Researcher: The target is human Rho GTPase-activating protein 6 (ARHGAP6): LSLNPIYRQVPRLVDSCCQHLEKHGLQTVGIFRVGSSKKRVRQLREEFDRGIDVSLEEEHSVHDVAALLKEFLRDMPDPLLTRELYTAFINTLLLEPEEQLGTLQLLIYLLPPCNCDTLHRLLQFLSIVARHADDNISKDGQEVTGNKMTSLNLATIFGPNLLHKQKSSDKEFSVQSSARAEESTAIIAVVQKMIENYEALF

The starting antibody Fv is: VH: EVQLVQSGAEVKKPGESLKISCKGSGYSFTNYWIGWVRQMPGKGLEWMGIIYPGDSYTRYSPSFQGQVTISADKSISTAYLQWSSLKASDTAMYYCARTPYTEYSSYWFDYWGQGTLVTVSS VL: QSVLTQPPSVSGAPGQRVTISCTGSSSNIGAGYDVHWYQQLPGTAPKLLIYGNSNRPSGVPDRFSGSKSGTSASLAITGLQSEDEADYYCQSYDSSLSAYVFGGGTKLTVL

In silico complex, binder last:
């Protein structure tokens, strides 16, 4: 682990994916929502798992890197926000709005240090993606197309991978019940609030 | 039982607006994509676009970008395809179809609506 | 014209085997994206026949099979029956267009 700032416990895969996407994917319309090559993603995952010094380069598809990040978070033995704190995170929505952020800060503090550092890196990245969602004007006066991925869109994608009571089955063919849909709504709302308020939480 | 039930056939004149619907039932509507597919008379299938009703994220085929509007009202489990000004060339069968959420690979349409025939003629 | 190229028609006698090809490029099938197949009986909506290159959904007979190699995919139908007379479409994703794409369709005639 790096000692600058170093003593942070962020998996190399997560940091590498975030860096690549910050450099190459911020203007990609629908990043995280375009299909990727399962074969290429599996190959990259195996390289990271074997500890190979993997360098994500310009030729690596942003969609493959996006899928790799999602897969890693989904496949963690315990979700990033932990099964232990699931109910506590969900219940922050029942608090008065002015109390919610402070309670989220406390819950984040209670995470294992590796989880906290990884969440920090992830939310920093997701907040940057959300800030590039809308069309914009560059310093050169040129119109820049936004990626169209709002904080709600990102929370919809990442929420179920970060906070759940039970591991989901193979997501390529899973079917969800109405009860799980309501559960997903609360999870999505919590993660959306984290993305939107990332600076206040760390 | 998963069902996608589309609104009935339409006969319209060029320049008129139109909004057709696709109501999903028997599954969690907000957790599946709904795509729209055009089939012109005697022709093949053309993907028009897709929406995720859970958060209203929408994508269009380049060929249909700016030509139609795709939307959904998740409170009544219904997706829509809308034209602001129809052309005679919009005469076609329009299907809605569901695709599962996945994190890999191209998506497949596992259930299809019955189709809505739109006829645009003067 | 279609990003995925299919023969316009194929035919076979009852009991025979036919194949329907679906030829793509390096931006779709060749980029590792899966191929799916749909059957459209006359006057009806399309129906999923094969997904993920070779998987059959419940209710599809095992005489239908799919495969993928390189930039192409193939649908095979064995034990051809009169009920198989339909249009067949392949489908994939194209990264250069950022779009789902269908083949032009193949009309299967049972002689």

How does it sit?

Modeller: Every structure and binding outcome here is predicted rather than measured. Numbering is sequential along each chain; H: and L: mark the heavy and light chains, and target residues carry no prefix.

H:Trp33, H:Tyr52 and H:Tyr57 surround the target's Arg33, which forms a salt bridge with H:Asp55. In CDR-H3, H:Glu103 pairs with Arg74, and H:Tyr104 lies against Lys38 and Glu71. The light chain meets Val34, Gly35 and Arg40. This is our first baseline.

Researcher: Up, down or flat: how do H:threonine 102 to aspartate, H:tryptophan 108 to tyrosine and L:serine 95 to aspartate affect binding?

Modeller: Probably down, by prediction. L:Asp95 gains a salt bridge to Arg40, but H:Glu103 loses its hydrogen bond to Asn161. Neither mutated heavy position has a steady contact before or after.

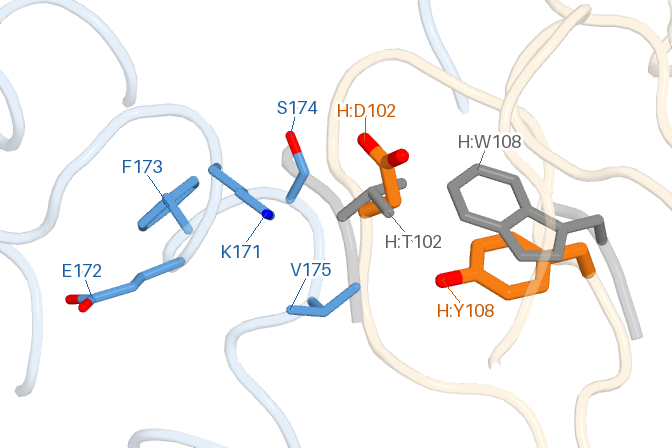
H:threonine 102 to aspartate and H:tryptophan 108 to tyrosine, old side chains gray and new orange, with target Lys171 through Val175 in blue. The close-ups each come from a single predicted structure, whose polar contacts are dashed; the discussion ignores those that don't recur across predictions.

Researcher: Do just H:threonine 102 to aspartate and L:serine 95 to aspartate gain or lose affinity?

Modeller: Neither, as modelled, so the baseline stays. Neither aspartate engages the target steadily. The comparison suggests that replacing H:Trp108 hurt the previous candidate, perhaps by changing the loop's support.

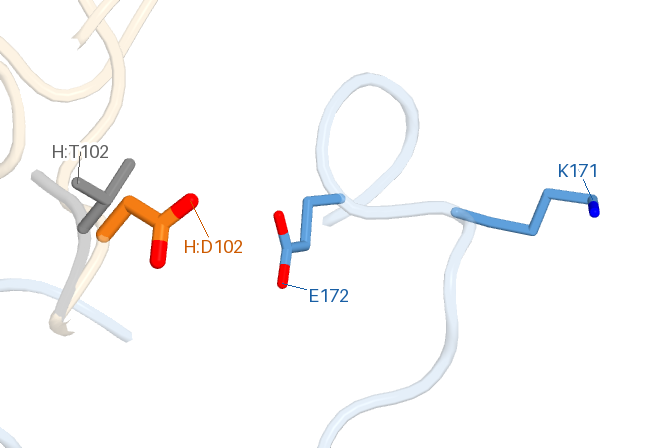
H:threonine 102 to aspartate, with target Lys171 and Glu172.

Researcher: Does binding survive those two mutations plus L:alanine 31 to glutamate intact?

Modeller: No, predicted binding probably weakens. L:Glu31 keeps alanine's backbone hydrogen bond to Arg40 without adding a salt bridge. The pose shifts, and L:Asp95 only grazes His63, so the added charges apparently find no partners.

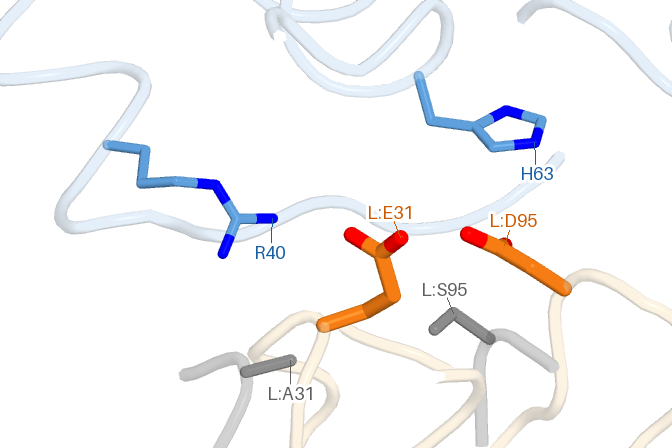
L:alanine 31 to glutamate and L:serine 95 to aspartate, with target Arg40 and His63.

Researcher: Were the binder to carry H:tyrosine 104 to serine, how would it fare?

Modeller: Likely on par with the baseline, which stays. Tyrosine's hydrogen bonds to Glu71 and Arg74 go, but serine still touches Lys38 and, in a shifted pose, pairs its backbone with Ser36's. New hydrogen bonds elsewhere, including H:Tyr101 to Lys70, may compensate.

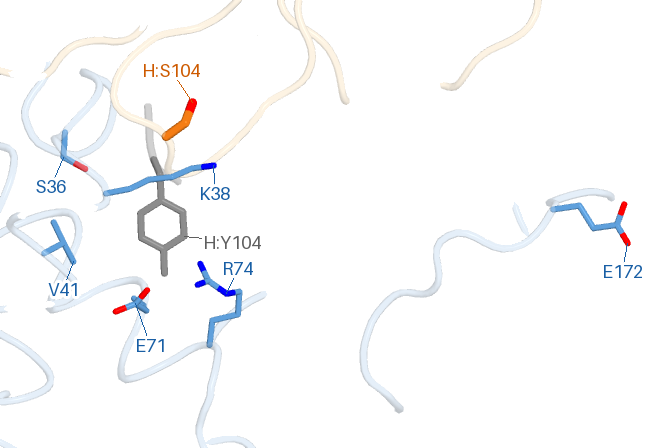
H:tyrosine 104 to serine, with target Ser36, Lys38, Glu71 and Arg74.

Researcher: Up, down or flat for H:serine 106 to glycine?

Modeller: Far up in the prediction, making this the baseline. Serine had no steady contact, and glycine merely brushes Gly35. However, the pose shifts: H:Tyr101 meets Arg33 and hydrogen-bonds to Val34's backbone, while H:Glu103 pairs backbones with Ser36. Glycine's small size or flexibility may let the loop settle there.

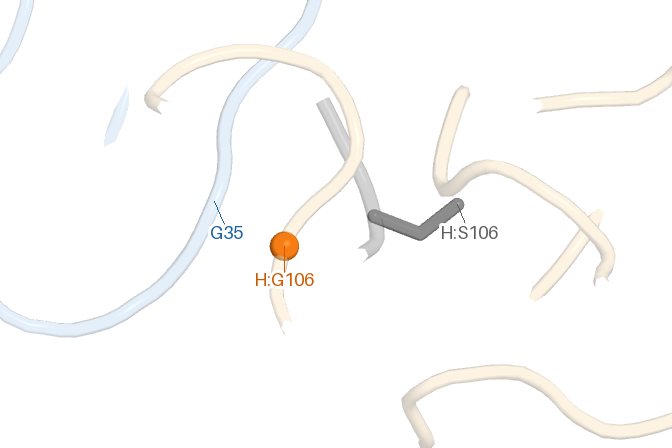
H:serine 106 to glycine, with target Gly35.

Researcher: Is affinity gained or lost with H:threonine 102 to aspartate, H:tyrosine 104 to tryptophan and H:glycine 106 to serine?

Modeller: Lost, as computed. Tryptophan still lies against Lys38 and Val41 but lacks tyrosine's hydrogen bond to Glu71. H:Tyr101 lets go of Arg33 and Val34, which fits undoing the glycine, though no mutation is isolated.

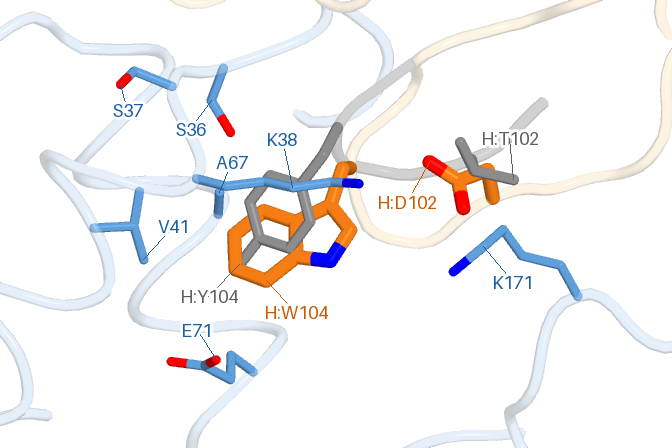
H:tyrosine 104 to tryptophan and H:threonine 102 to aspartate, with target Ser36, Lys38, Val41 and Glu71.

Researcher: Does binding survive H:proline 100 to serine, H:threonine 102 to aspartate, H:serine 105 to glutamate and H:glycine 106 to histidine?

Modeller: Yes, and it is predicted to improve, so all four enter the baseline. Where serine made no steady contact, H:Glu105 rests on Arg33 and Val34 and forms a salt bridge with Lys70. H:His106 hydrogen-bonds to Ser36's backbone in a shifted pose. H:Ser100 and H:Asp102 have no steady partners, though removing proline may free the loop. The credit belongs to the set.

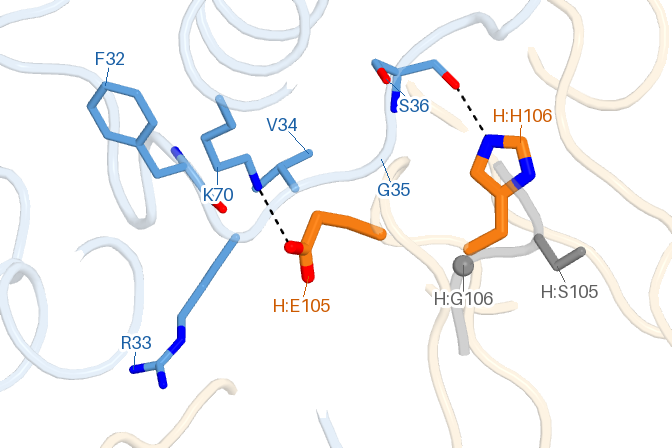
H:serine 105 to glutamate and H:glycine 106 to histidine, the old binder overlaid on the new pose, with target Arg33, Val34, Ser36 and Lys70.

Researcher: How would a candidate with H:serine 100 to proline, H:glutamate 105 to serine and H:histidine 106 to aspartate fare?

Modeller: Likely far worse than the baseline. H:Asp106 pairs with Lys38 as the pose moves, but that apparently cannot replace glutamate's salt bridge to Lys70 and histidine's bond to Ser36.

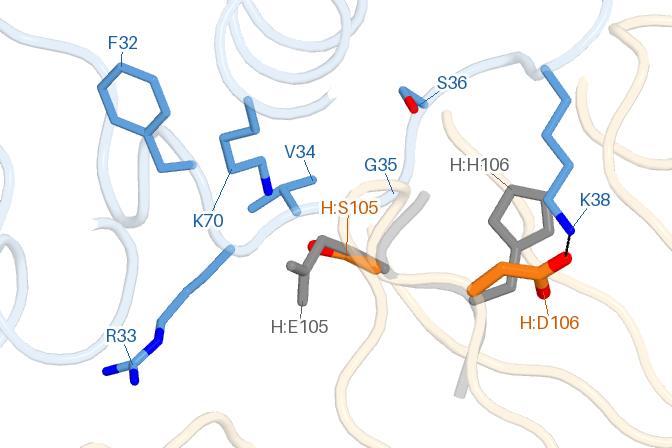
H:glutamate 105 to serine and H:histidine 106 to aspartate, with target Ser36, Lys38 and Lys70.

Researcher: Up, down or flat for H:serine 100 to proline, H:glutamate 105 to serine and H:histidine 106 to glycine?

Modeller: Down, by prediction. Neither H:Ser105 nor H:Gly106 holds the target, and H:Tyr104 loses its backbone pairing with Ser36. Glycine helped earlier, but this loop seems to offer less than one whose side chains reach Lys70 and Ser36.

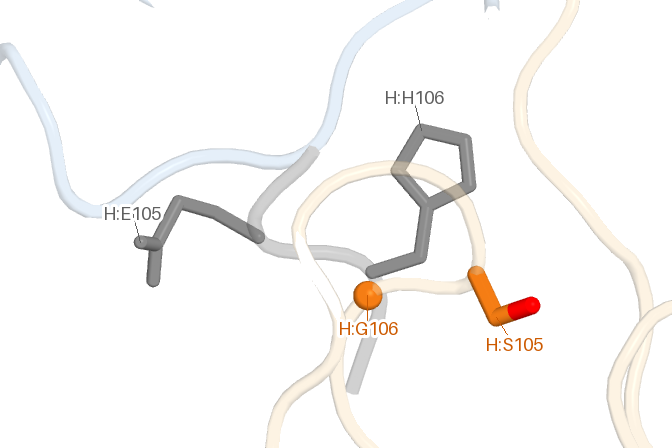
H:glutamate 105 to serine and H:histidine 106 to glycine, the old binder overlaid on the new pose, with no target residue near enough to draw.

Researcher: Do H:serine 100 to proline, H:glutamate 105 to serine and H:histidine 106 to threonine gain or lose affinity?

Modeller: They lose predicted affinity. H:Ser105 still touches Arg33 and Val34 but has no charge for Lys70, and the shorter, branched threonine only skims Ser36.

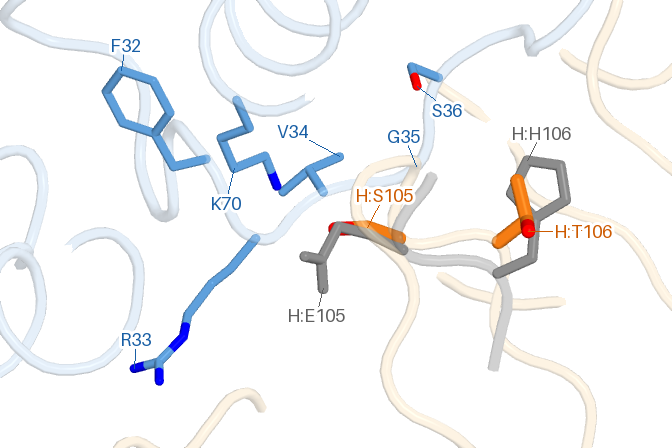
H:glutamate 105 to serine and H:histidine 106 to threonine, with target Arg33, Val34, Ser36 and Lys70.

Researcher: Does binding stay intact with H:serine 100 to proline, H:glutamate 105 to serine and H:histidine 106 to asparagine?

Modeller: No, it is expected to weaken. Asparagine preserves the hydrogen bond to Ser36's backbone, so that bond alone seems insufficient with proline restored and the Lys70 salt bridge gone.

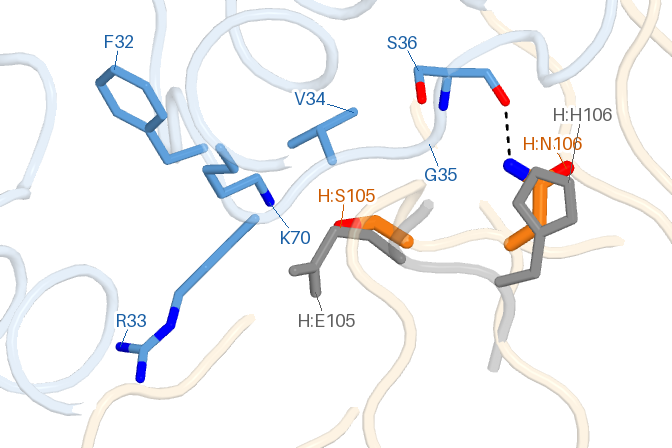
H:glutamate 105 to serine and H:histidine 106 to asparagine, with target Val34, Ser36 and Lys70.

Researcher: How would H:serine 100 to proline, H:aspartate 102 to serine and H:histidine 106 to serine fare?

Modeller: Likely far worse. H:Ser106 loses histidine's hold on Ser36, and H:Tyr104 loses both its Ser36 backbone pairing and its Val41 contact. H:Glu105 remains but slips off Val34, suggesting that it needs the surrounding loop to position it.

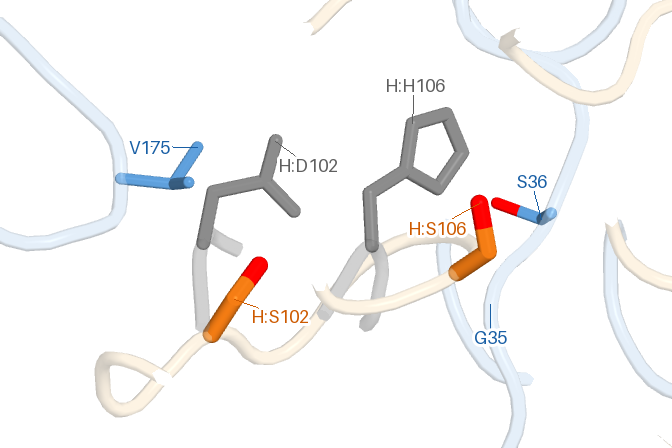
H:histidine 106 to serine and H:aspartate 102 to serine, with target Gly35, Ser36 and Val175.

Researcher: Up, down or flat for H:serine 56 to aspartate, H:glutamate 103 to isoleucine, L:serine 95 to aspartate and L:serine 98 to histidine?

Modeller: Slightly up, as modelled, and all four join the baseline. Glutamate only leaned on Arg74; isoleucine lies against both Lys70 and Arg74, plausibly suiting their aliphatic stems, and its backbone hydrogen-bonds to Lys70. L:Asp95 gains a salt bridge to Arg40, while H:Asp56 and L:His98 make no steady contact. Their contributions cannot be separated.

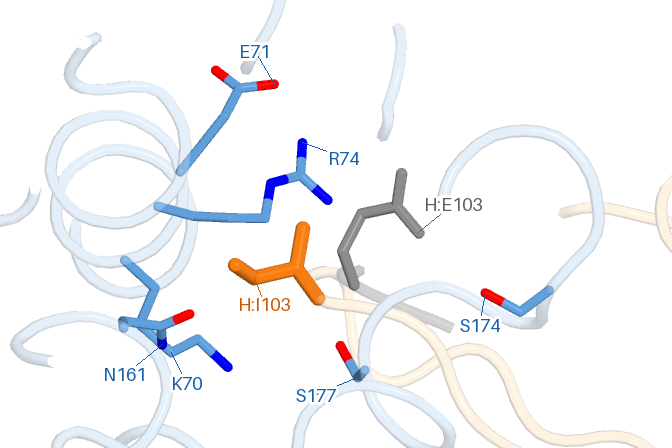
H:glutamate 103 to isoleucine, with target Lys70, Glu71 and Arg74.

Researcher: Is affinity gained or lost with H:asparagine 31 to serine, H:aspartate 56 to serine and L:histidine 98 to tyrosine?

Modeller: Neither, by prediction, so the baseline holds. H:Ser31 touches Ala181 and Glu182 as asparagine did, and H:Ser56 stays unengaged. L:Tyr98 reaches Val34 while H:Asp102 loses a salt bridge to Lys38, possibly an even trade.

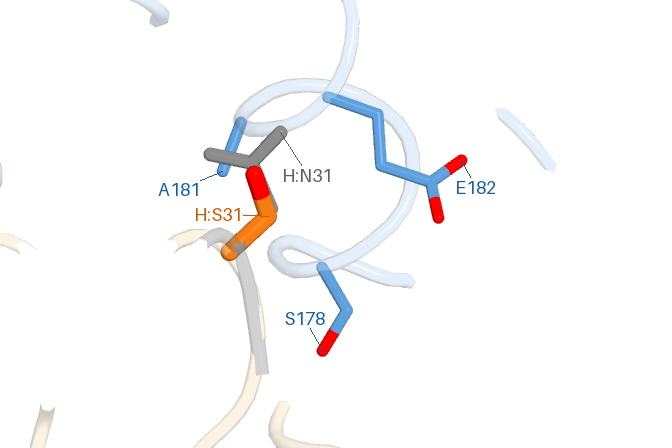
H:asparagine 31 to serine, with target Ser178, Ala181 and Glu182.

Researcher: Does binding survive H:tryptophan 33 to aspartate intact?

Modeller: No, computed binding weakens slightly. Aspartate forms a salt bridge with Arg33 and hydrogen-bonds to Ser178, but H:Asp55 loses its own bridge to Arg33. The arginine seems to swap acidic partners while losing an aromatic surface.

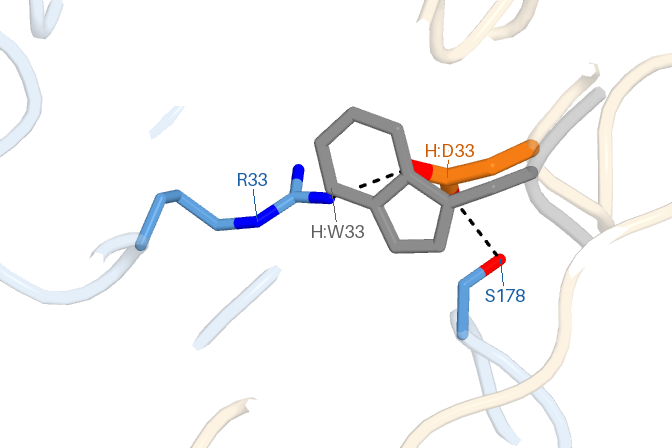
H:tryptophan 33 to aspartate, with target Arg33 and Ser178.

Researcher: Which candidate is best overall?

Modeller: The one carrying H:Asp56, H:Ser100, H:Asp102, H:Ile103, H:Glu105, H:His106, L:Asp95 and L:His98. It is predicted to bind far better than the start, with a confidently modelled interface: VH: EVQLVQSGAEVKKPGESLKISCKGSGYSFTNYWIGWVRQMPGKGLEWMGIIYPGDDYTRYSPSFQGQVTISADKSISTAYLQWSSLKASDTAMYYCARTSYDIYEHYWFDYWGQGTLVTVSS VL: QSVLTQPPSVSGAPGQRVTISCTGSSSNIGAGYDVHWYQQLPGTAPKLLIYGNSNRPSGVPDRFSGSKSGTSASLAITGLQSEDEADYYCQSYDDSLHAYVFGGGTKLTVL

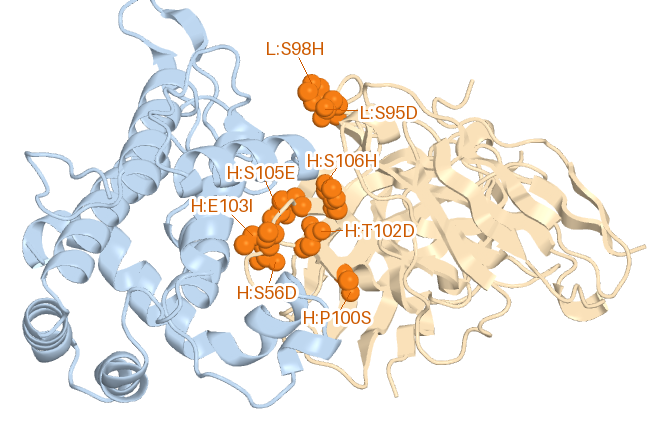
The final complex, target pale blue and binder pale orange, with side chains that differ from the start as orange spheres.

Researcher: What does this target want from a binder?

Modeller: The predictions favor aromatics and an acid around Arg33, supplied by H:Trp33, H:Tyr57 and H:Asp55. They favor a CDR-H3 that hydrogen-bonds to Ser36 through H:His106 and the backbone of H:Tyr104, with acidic H:Glu105 at Lys70 and nonpolar H:Ile103 against Lys70 and Arg74. Further acids meet Lys38 (H:Asp102 and L:Asp34) and Arg40 (L:Asp95).

They disfavor aspartate or serine in place of H:His106, and lean against replacing H:Trp33 or, less certainly, H:Trp108. Restoring H:Pro100 always fares worse, though only ever alongside other mutations. A new salt bridge is no guarantee of better predicted binding, especially when it displaces existing contacts.